User: How does this starting nanobody sit on its target, a DUF86 domain-containing protein from Candidatus Uhrbacteria?

Target: MENDELYRAHIIEAIERIERFTVGMDYEHFRDDDKTIAAVVRQFEIIGEAVKSLSIEFTRRYPSIPWQSIAGMRDKLIHQYFGVDVREVWHSATVDIPKLKKTLTGE

Starting nanobody: QVQLVETGGGLVQPGGSLKLSCAASGSISSFLAVGWYRQAPGKQRELVATMSFLGMTDSEDSVKGRFTISRDNAKNTVYLQMNSLKPEDTAVYYCNAEESTRDDAAYWGQGTQVTVSS

Predicted complex (target, then binder):
């Protein structure tokens, strides 16, 4: 269905924004950069919403991807700003999201 | 301090299956990553499979399609389902968990022996 490709493109665009936001950073600089943290969190929300819109047919092609966890990643990472573990945000931005992008673009 | 205890190792014939368990003394839902490593005699410890706190998984090429990492947060347990076992899978298997703090908070189990032989 054409809608899956639209949502796939939205996910990839959000990932690419995360890459641009974090380019040249290490964790020590990231944890003190509240604006960048907020921008990355916003992209996680966009990714989560786009994943919710993907068809079951699309998600079944990638059974190793934790689609439900990604769909709810805002709630897992960012309950409230003061309750978020910035190390978890960083790990998702630098480890999990690149794996997701590789899966979605290298199939 | 979190303790990890592996169980489920043993002797199995080639082509057989085993399911390893790693019980944690604390909540595993807050770890950045959990994983399985193995060390065969005379070799370096090597990564087998990992799972991030989001559930994103990765595994070494030699075990892809045969080994599956999973977890049960309610039981604080990480699993490794090992299918189509080969003699080259013989090793001590170690559970690993990485906390959200720096590298100093990585935890290791004592290991469980897996032996694949006829």
């Amino acid at each position: 269905m054409e809608n899956d490709e639209l949502y796939r493109a939205h996910i990839i665009e959000a990932i690419e924004r995360i890459e641009r936001f974090t380019v040249g950073m290490d964790y020590e600089h990231f944890r003190d950069d509240d604006k960048t943290i907020a921008a990355v969190v916003r992209q996680f929300e966009i990714i989560g919403e786009a994943v919710k819109s993907l068809s079951i047919e699309f998600t079944r092609r990638y059974p190793s991807i934790p689609w439900q966890s990604i769909a709810g990643m805002r709630d897992k990472l960012i309950h409230q700003y003061f309750g978020v573990d910035v190390r978890e945000v960083w790990h998702s931005a630098t480890v999990d999201i690149p794996k997701l992008k590789k899966t979605l673009t290298g199939e | 301090q979190v303790q990890l205890v592996e169980t489920g190792g043993g002797l199995v014939q080639p082509g057989g299956s085993l399911k390893l368990s790693c019980a944690a003394s604390g909540s595993i839902s807050s770890f950045l990553a959990v994983g399985w490593y193995r060390q065969a005699p005379g070799k370096q410890r090597e990564l087998v499979a990992t799972m991030s706190f989001l559930g994103m998984t990765d595994s070494e090429d030699s075990v892809k399609g045969r080994f599956t990492i999973s977890r049960d947060n309610a039981k604080n347990t990480v699993y490794l389902q090992m299918n189509s076992l080969k003699p080259e899978d013989t090793a001590v298997y170690y559970c690993n968990a990485e906390e959200s703090t720096r590298d100093d908070a990585a935890y290791w189990g004592q290991g469980t022996q897996v032996t694949v032989s006829s």

Expert: The structures here are modelled, and every effect on binding is a prediction drawn from them, not a measurement. Numbering is sequential along each chain.

CDR2 makes most of the contact with a largely helical site. Ser52 hydrogen-bonds to the target's Asp96, while Phe53, Leu54 and Met56 lie against a patch including the target's Pro66, Met73, Leu77 and Leu100. Leu32 in CDR1 rests on the target's Arg87, Glu88 and His91, and Ser100 in CDR3 hydrogen-bonds to the target's Asp85.

User: Should Leu32Lys, Leu54Asn and Met56Ile go into the affinity-maturation round? All three original side chains pack against the target.

Expert: No; they are predicted to undermine binding severely. The mutant has no reliable pose, possibly because two greasy contact residues become polar.

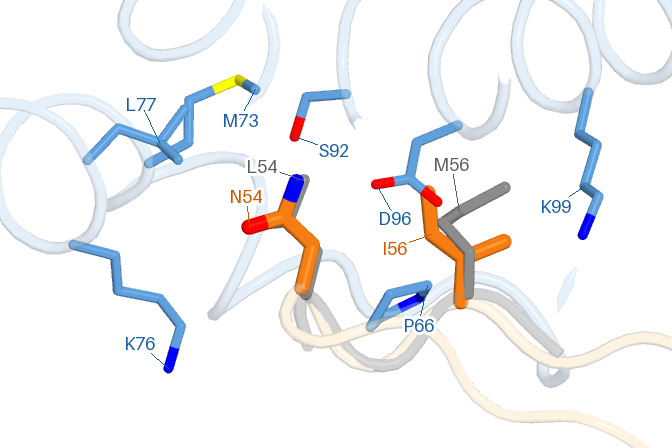
Met56Ile and Leu54Asn overlaid on the earlier pose near the target's Pro66, Met73 and Asp96, with old side chains gray, new ones orange and target residues blue. Dashes in these pictures mark polar contacts in a single prediction; some don't hold up in repeat predictions, and the text doesn't count them.

User: Is the binder predicted to bind better or worse after Ser52Phe, Gly55Lys and Thr57Ser? Ser52 bonds to the target's Asp96, and the others graze its Ser64.

Expert: Far worse, by prediction, with no dependable placement. Phenylalanine cannot make serine's hydrogen bond, which may contribute.

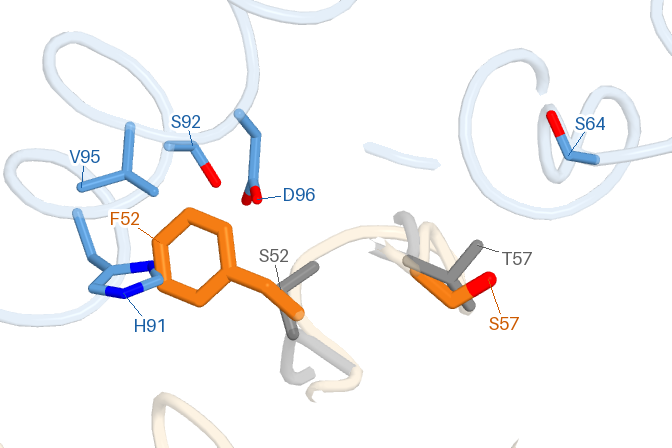
Ser52Phe and Thr57Ser overlaid on the earlier pose near the target's Ser64 and Asp96.

User: Are Ser30Lys, Phe53Ile, Leu54Tyr and Asp58Gln expected to harm binding? Phe53 lies on the target's Leu77 and Glu88, and Leu54 on its Met73 and Asp96; the others hardly touch it.

Expert: Yes, they are predicted to be very harmful, leaving the pose uncertain. Reshaping two neighboring packing residues may spoil the fit.

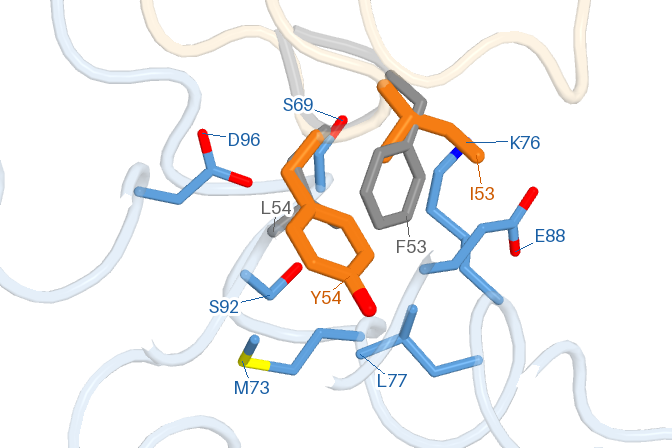
Leu54Tyr and Phe53Ile overlaid on the earlier pose near the target's Met73 and Leu77.

User: Do Ser52Tyr and Asp58Glu render the binder less effective? Ser52 bonds to the target's Asp96, and Asp58 brushes its Lys99.

Expert: Yes, much less effective in the prediction, and no clear pose emerges. Asp58Glu keeps its charge, so the bulky ring at 52 is the likelier cause.

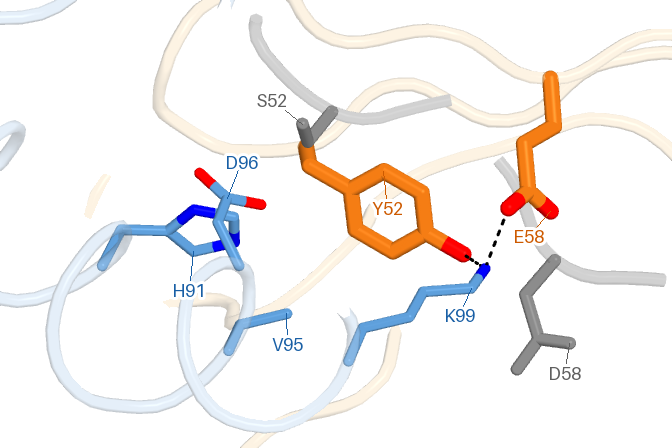
Ser52Tyr and Asp58Glu near the target's Asp96 and Lys99.

User: Should Phe53Trp, Thr101Asp, Asp103Gly and Ala106Thr go into affinity maturation? Phe53 rests on the target's Leu77 and Glu88; the three CDR3 residues have no steady contact.

Expert: Yes; they are predicted to boost binding, and all four carry forward into the best design so far. Trp53 keeps those contacts, reaches the target's Lys76 and hydrogen-bonds to its Ser92. Asp101 meets the target's Arg87, with which the unchanged Asp104 now forms a salt bridge. Tryptophan's wider ring and NH donor plausibly help, though the credit is shared.

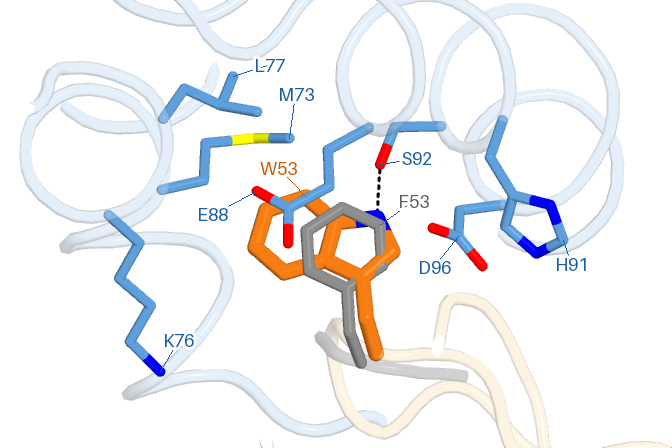
Phe53Trp near the target's Lys76, Leu77, Glu88 and Ser92.

User: Would predicted binding be better or worse after Ser52Thr, Trp53His, Leu54Ile and Thr57Asp? The first three engage the target's Asp96, Ser92 and Met73, respectively, while Thr57 skims its Ser64 and Lys99.

Expert: Far worse than the best design so far, the prediction suggests, with no trustworthy pose. Histidine covers less surface, and two β-branched residues so close together may strain the loop.

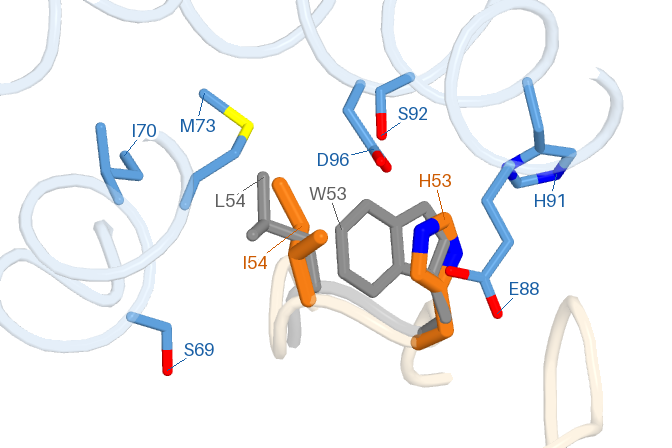
Trp53His and Leu54Ile near the target's Met73, Glu88 and Ser92.

User: Are Val34Met, Glu99Arg and Ala105Glu likely to be harmful? None of the old residues steadily touches the target.

Expert: No, they are predicted to be beneficial, and all three join the best design so far. Arg99 makes a backbone hydrogen bond with the target's Arg87, despite their like charges; Met34 and Glu105 make no lasting contact. Ser30 also gains a backbone bond with that arginine, and Asp101 bonds to the target's His91, while Asp104 loses its salt bridge. The loops may be settling differently.

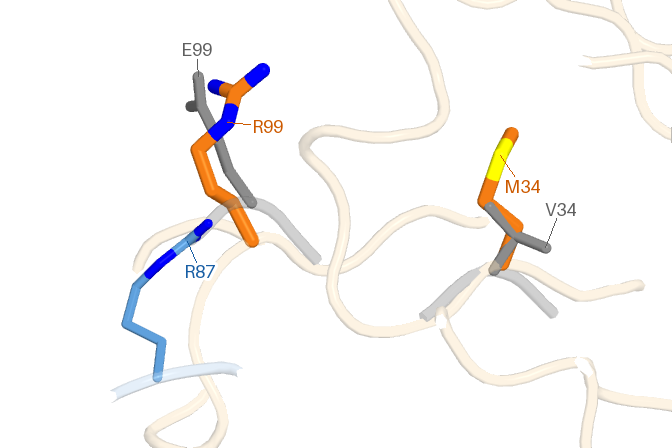
Glu99Arg and Val34Met with the target's Arg87.

User: Do Ser29Arg, Leu32Gln, Arg99Lys and Asp101Asn make the binder less effective? Ser29 grazes the target's Glu88, and the others contact its Arg87 or His91.

Expert: Yes, predicted binding falls sharply, and the pose is unresolved. As in the earlier lysine mutant, a polar residue at 32 may forfeit leucine's packing.

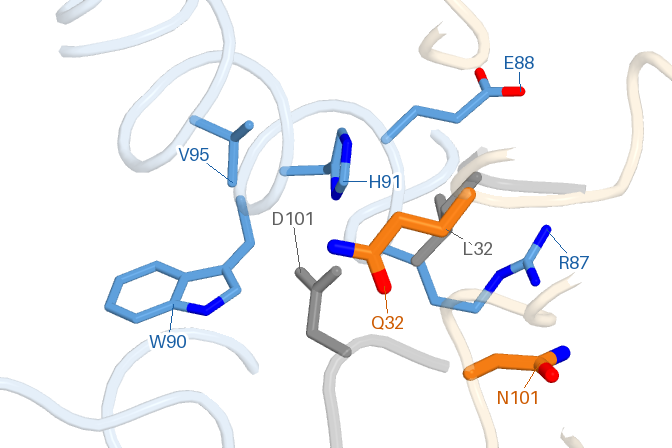
Leu32Gln and Asp101Asn overlaid on the earlier pose near the target's Arg87 and His91.

User: Should Thr50Gly, Ser52Leu, Asp101Glu and Arg102Gly go into affinity maturation? Thr50 brushes the target's Lys99, Ser52 and Asp101 bond to its Asp96 and His91, and Arg102 forms a salt bridge with its Glu28.

Expert: No; they are expected to weaken binding greatly. No convincing pose appears. Leucine removes the hydroxyl at 52, and two new glycines could loosen the loops.

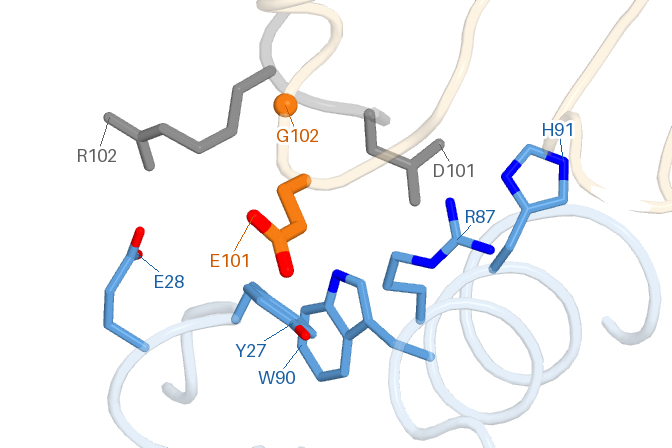
Asp101Glu and Arg102Gly overlaid on the earlier pose near the target's Glu28 and His91.

User: Is it expected to bind better or worse after Leu54Ile, Glu98Lys and Asp104Arg? Only Leu54 has steady contacts, with the target's Ser69, Met73 and Asp96.

Expert: Much worse, according to the prediction, with no settled pose. Two acidic residues turn basic in CDR3, which might be unwelcome near the target's Arg87.

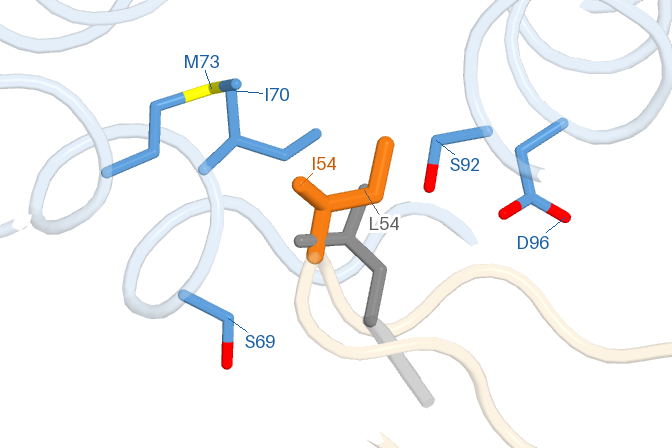
Leu54Ile near the target's Ser69, Met73 and Asp96.

User: Are Leu54Ile and Asp104Arg likely to be harmful with Glu98 left in place?

Expert: Yes, still very harmful by prediction, although keeping Glu98 restores a pose. Ile54 touches the target's Asp96 and makes a backbone bond with its Ser69, but leaves its Met73. Arg104 sits near the target's Arg87, and Ser30 and Arg99 lose their bonds to that residue, perhaps through charge repulsion.

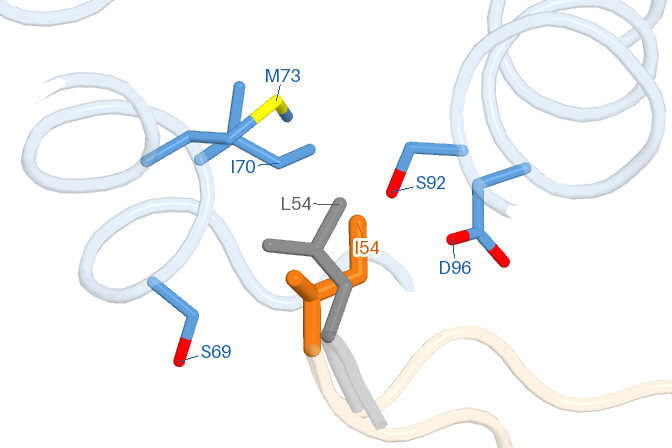
Leu54Ile beside the target's Ser69, Ile70, Met73 and Asp96.

User: Do Thr50Trp, Leu54Glu, Thr57Gln and Asp101Ile render it less effective? Both threonines make only glancing contact, Leu54 lies on the target's Met73 and Asp96, and Asp101 bonds to its His91.

Expert: Yes, predicted binding is far weaker, with no credible placement. Glutamate at 54 could be repelled by the target's Asp96, and isoleucine cannot replace Asp101's hydrogen bond.

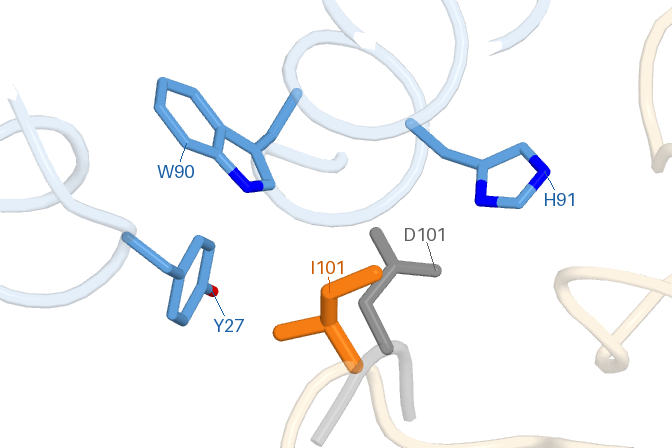
Asp101Ile overlaid on the earlier pose near the target's Tyr27, Trp90 and His91.

User: Should Asp58Asn and Arg102Lys go into affinity maturation? Asp58 now rests against the target's Lys99, and Arg102 pairs with its Glu28.

Expert: No; they are predicted to undermine binding badly, and the pose becomes doubtful. Losing a negative charge beside the target's Lys99 may matter, but the contacts do not explain so large a drop.

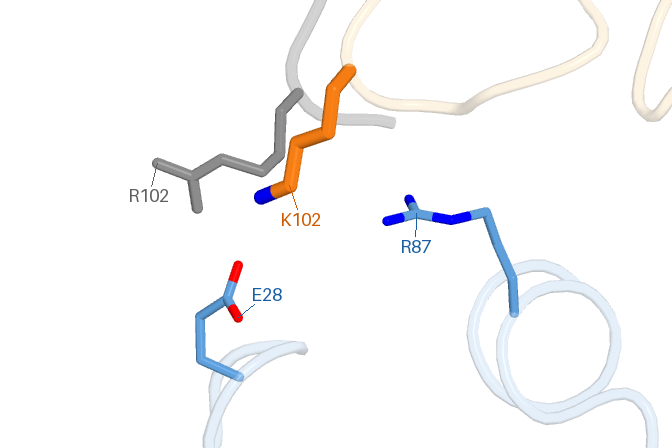
Arg102Lys near the target's Glu28 and Arg87.

User: Would modelled binding be better or worse after Leu32Tyr, Gly55Leu, Thr57Val and Arg102Ile? Leu32 lies on the target's Arg87, Glu88 and His91, Gly55 and Thr57 graze its Pro66 and Ser64, and Arg102 pairs with its Glu28.

Expert: Far worse, as modelled, with no reliable pose. Tyrosine may be too large for leucine's place, though any of the four swaps could contribute.

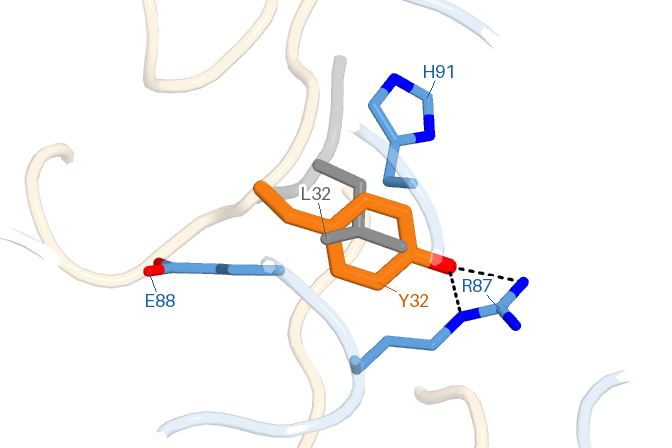
Leu32Tyr near the target's Arg87, Glu88 and His91.

User: Are Ser29Gly, Leu32Val, Met56Phe and Asp101Glu likely to be harmful? Ser29 skims the target's Glu88, Leu32 and Asp101 touch its His91, and Met56 stretches from its Ile65 to its Leu100.

Expert: Yes, they are predicted to be harmful, though less drastically. Val32 and Glu101 keep their predecessors' contacts, Gly29 has none, and Phe56 trades the target's Ile65 for its Ile70. Ser30 loses its bond to the target's Arg87, and Trp53 a contact with its His91, suggesting a small shift in fit.

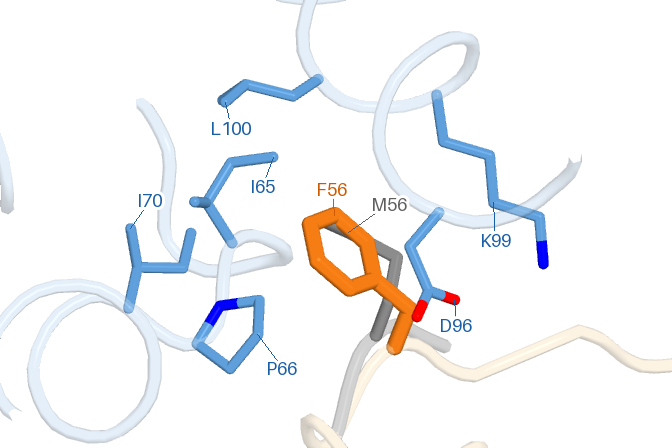
Met56Phe near the target's Ile65, Pro66, Ile70 and Leu100.

User: Do Leu54Ile, Gly55Glu, Arg102Asp and Asp104Arg render it less effective? Leu54 touches the target's Ser69, Met73 and Asp96, Gly55 brushes its Pro66, Arg102 pairs with its Glu28, and Asp104 has no steady partner.

Expert: No, it is predicted to be more effective, and all four enter the best design so far. Glu55 lies against the target's Pro66 and hydrogen-bonds to its Ser69, while Ile54 keeps the target's Met73 and Asp96. Neither Asp102 nor Arg104 makes steady contact, so the Arg102 salt bridge is dispensable here.

Leu54Ile and Asp104Arg fare badly as a pair, so the turnaround comes from Gly55Glu, Arg102Asp or both. Glu55 may add an anchor, and Asp102 may offset Arg104's charge.

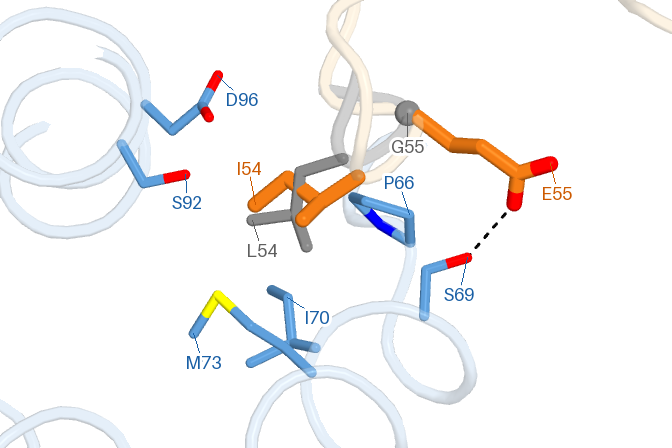
Leu54Ile and Gly55Glu near the target's Pro66, Ser69, Met73 and Asp96.

User: Should Ser30Arg and Asp101Asn go into affinity maturation? Ser30 now only grazes the target's Arg87, and Asp101 bonds to its His91.

Expert: Yes; they are predicted to boost binding, and both join the best design so far. Arg30 forms a salt bridge with the target's Glu88 and a backbone bond with its Arg87. Asn101 leaves the target's His91 to rest on its Tyr27 and Trp90 and bond to its Arg87 backbone. Arginine's reach and asparagine's donor group could both help. Asp101Asn also appears in an earlier poor mutant, so context seems to matter.

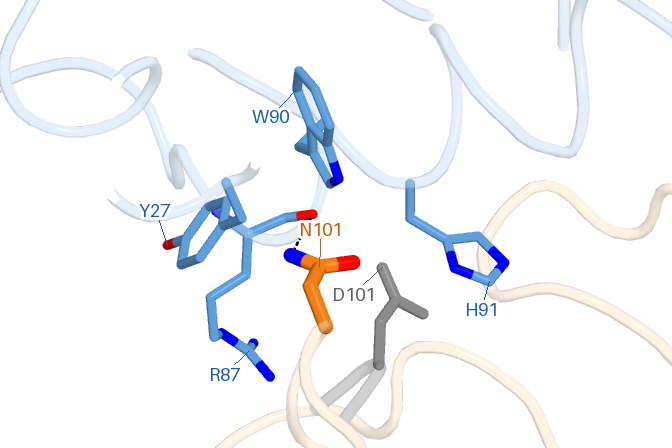
Asp101Asn near the target's Tyr27, Arg87, Trp90 and His91.

User: Is it predicted to bind better or worse after Thr50Arg, Ser52Val, Asp58Glu and Asp102Phe? Thr50 and Asp58 border the target's Lys99, Ser52 bonds to its Asp96, and Asp102 sits near its similarly charged Glu28.

Expert: Far worse, by prediction, with no firm pose. Valine lacks serine's hydroxyl, and Arg50 may be repelled by the target's Lys99.

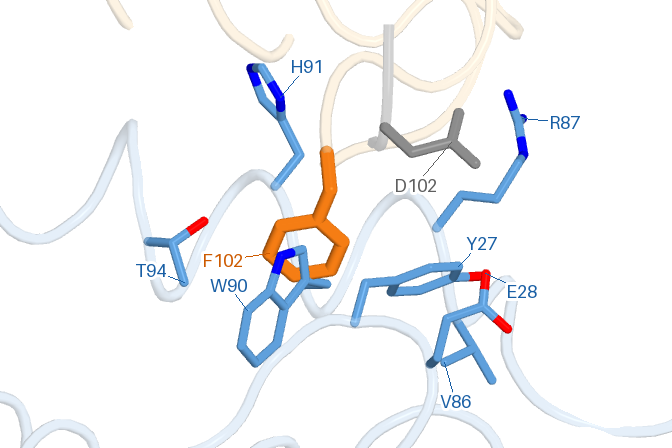
Asp102Phe overlaid on the earlier pose near the target's Tyr27, Glu28 and Trp90.

User: Which design is best overall, and what does this target want?

Expert: The design completed by Ser30Arg and Asp101Asn is predicted to bind far better than the start, with a confidently modelled interface.

Its sequence: QVQLVETGGGLVQPGGSLKLSCAASGSISRFLAMGWYRQAPGKQRELVATMSWIEMTDSEDSVKGRFTISRDNAKNTVYLQMNSLKPEDTAVYYCNAERSNDGRETYWGQGTQVTVSS

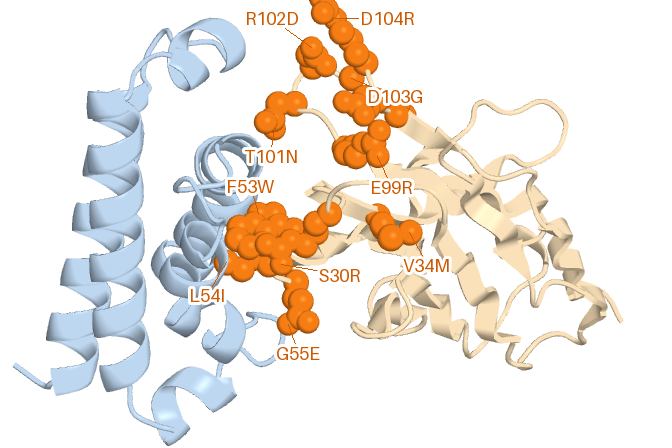
The final complex, with the target pale blue, the binder pale orange and side chains that differ from the start as orange spheres.

The predictions favor a CDR2 with small, polar Ser52 against the target's Asp96, broad Trp53 over its Leu77 and Ser92, an aliphatic residue at 54 on its Met73, Glu55 reaching its Ser69, and flexible Met56 and acidic Asp58 beside its Lys99. Around the target's Arg87 and Glu88, they favor leucine at 32, arginines at 30 and 99, and a hydrogen-bonding asparagine at 101.

They disfavor replacing Ser52, putting polar or aromatic residues at 32 or 54, and adding uncompensated positive charge to CDR3 at 98 or 104. Every mutant combines several swaps, so these preferences remain inferences.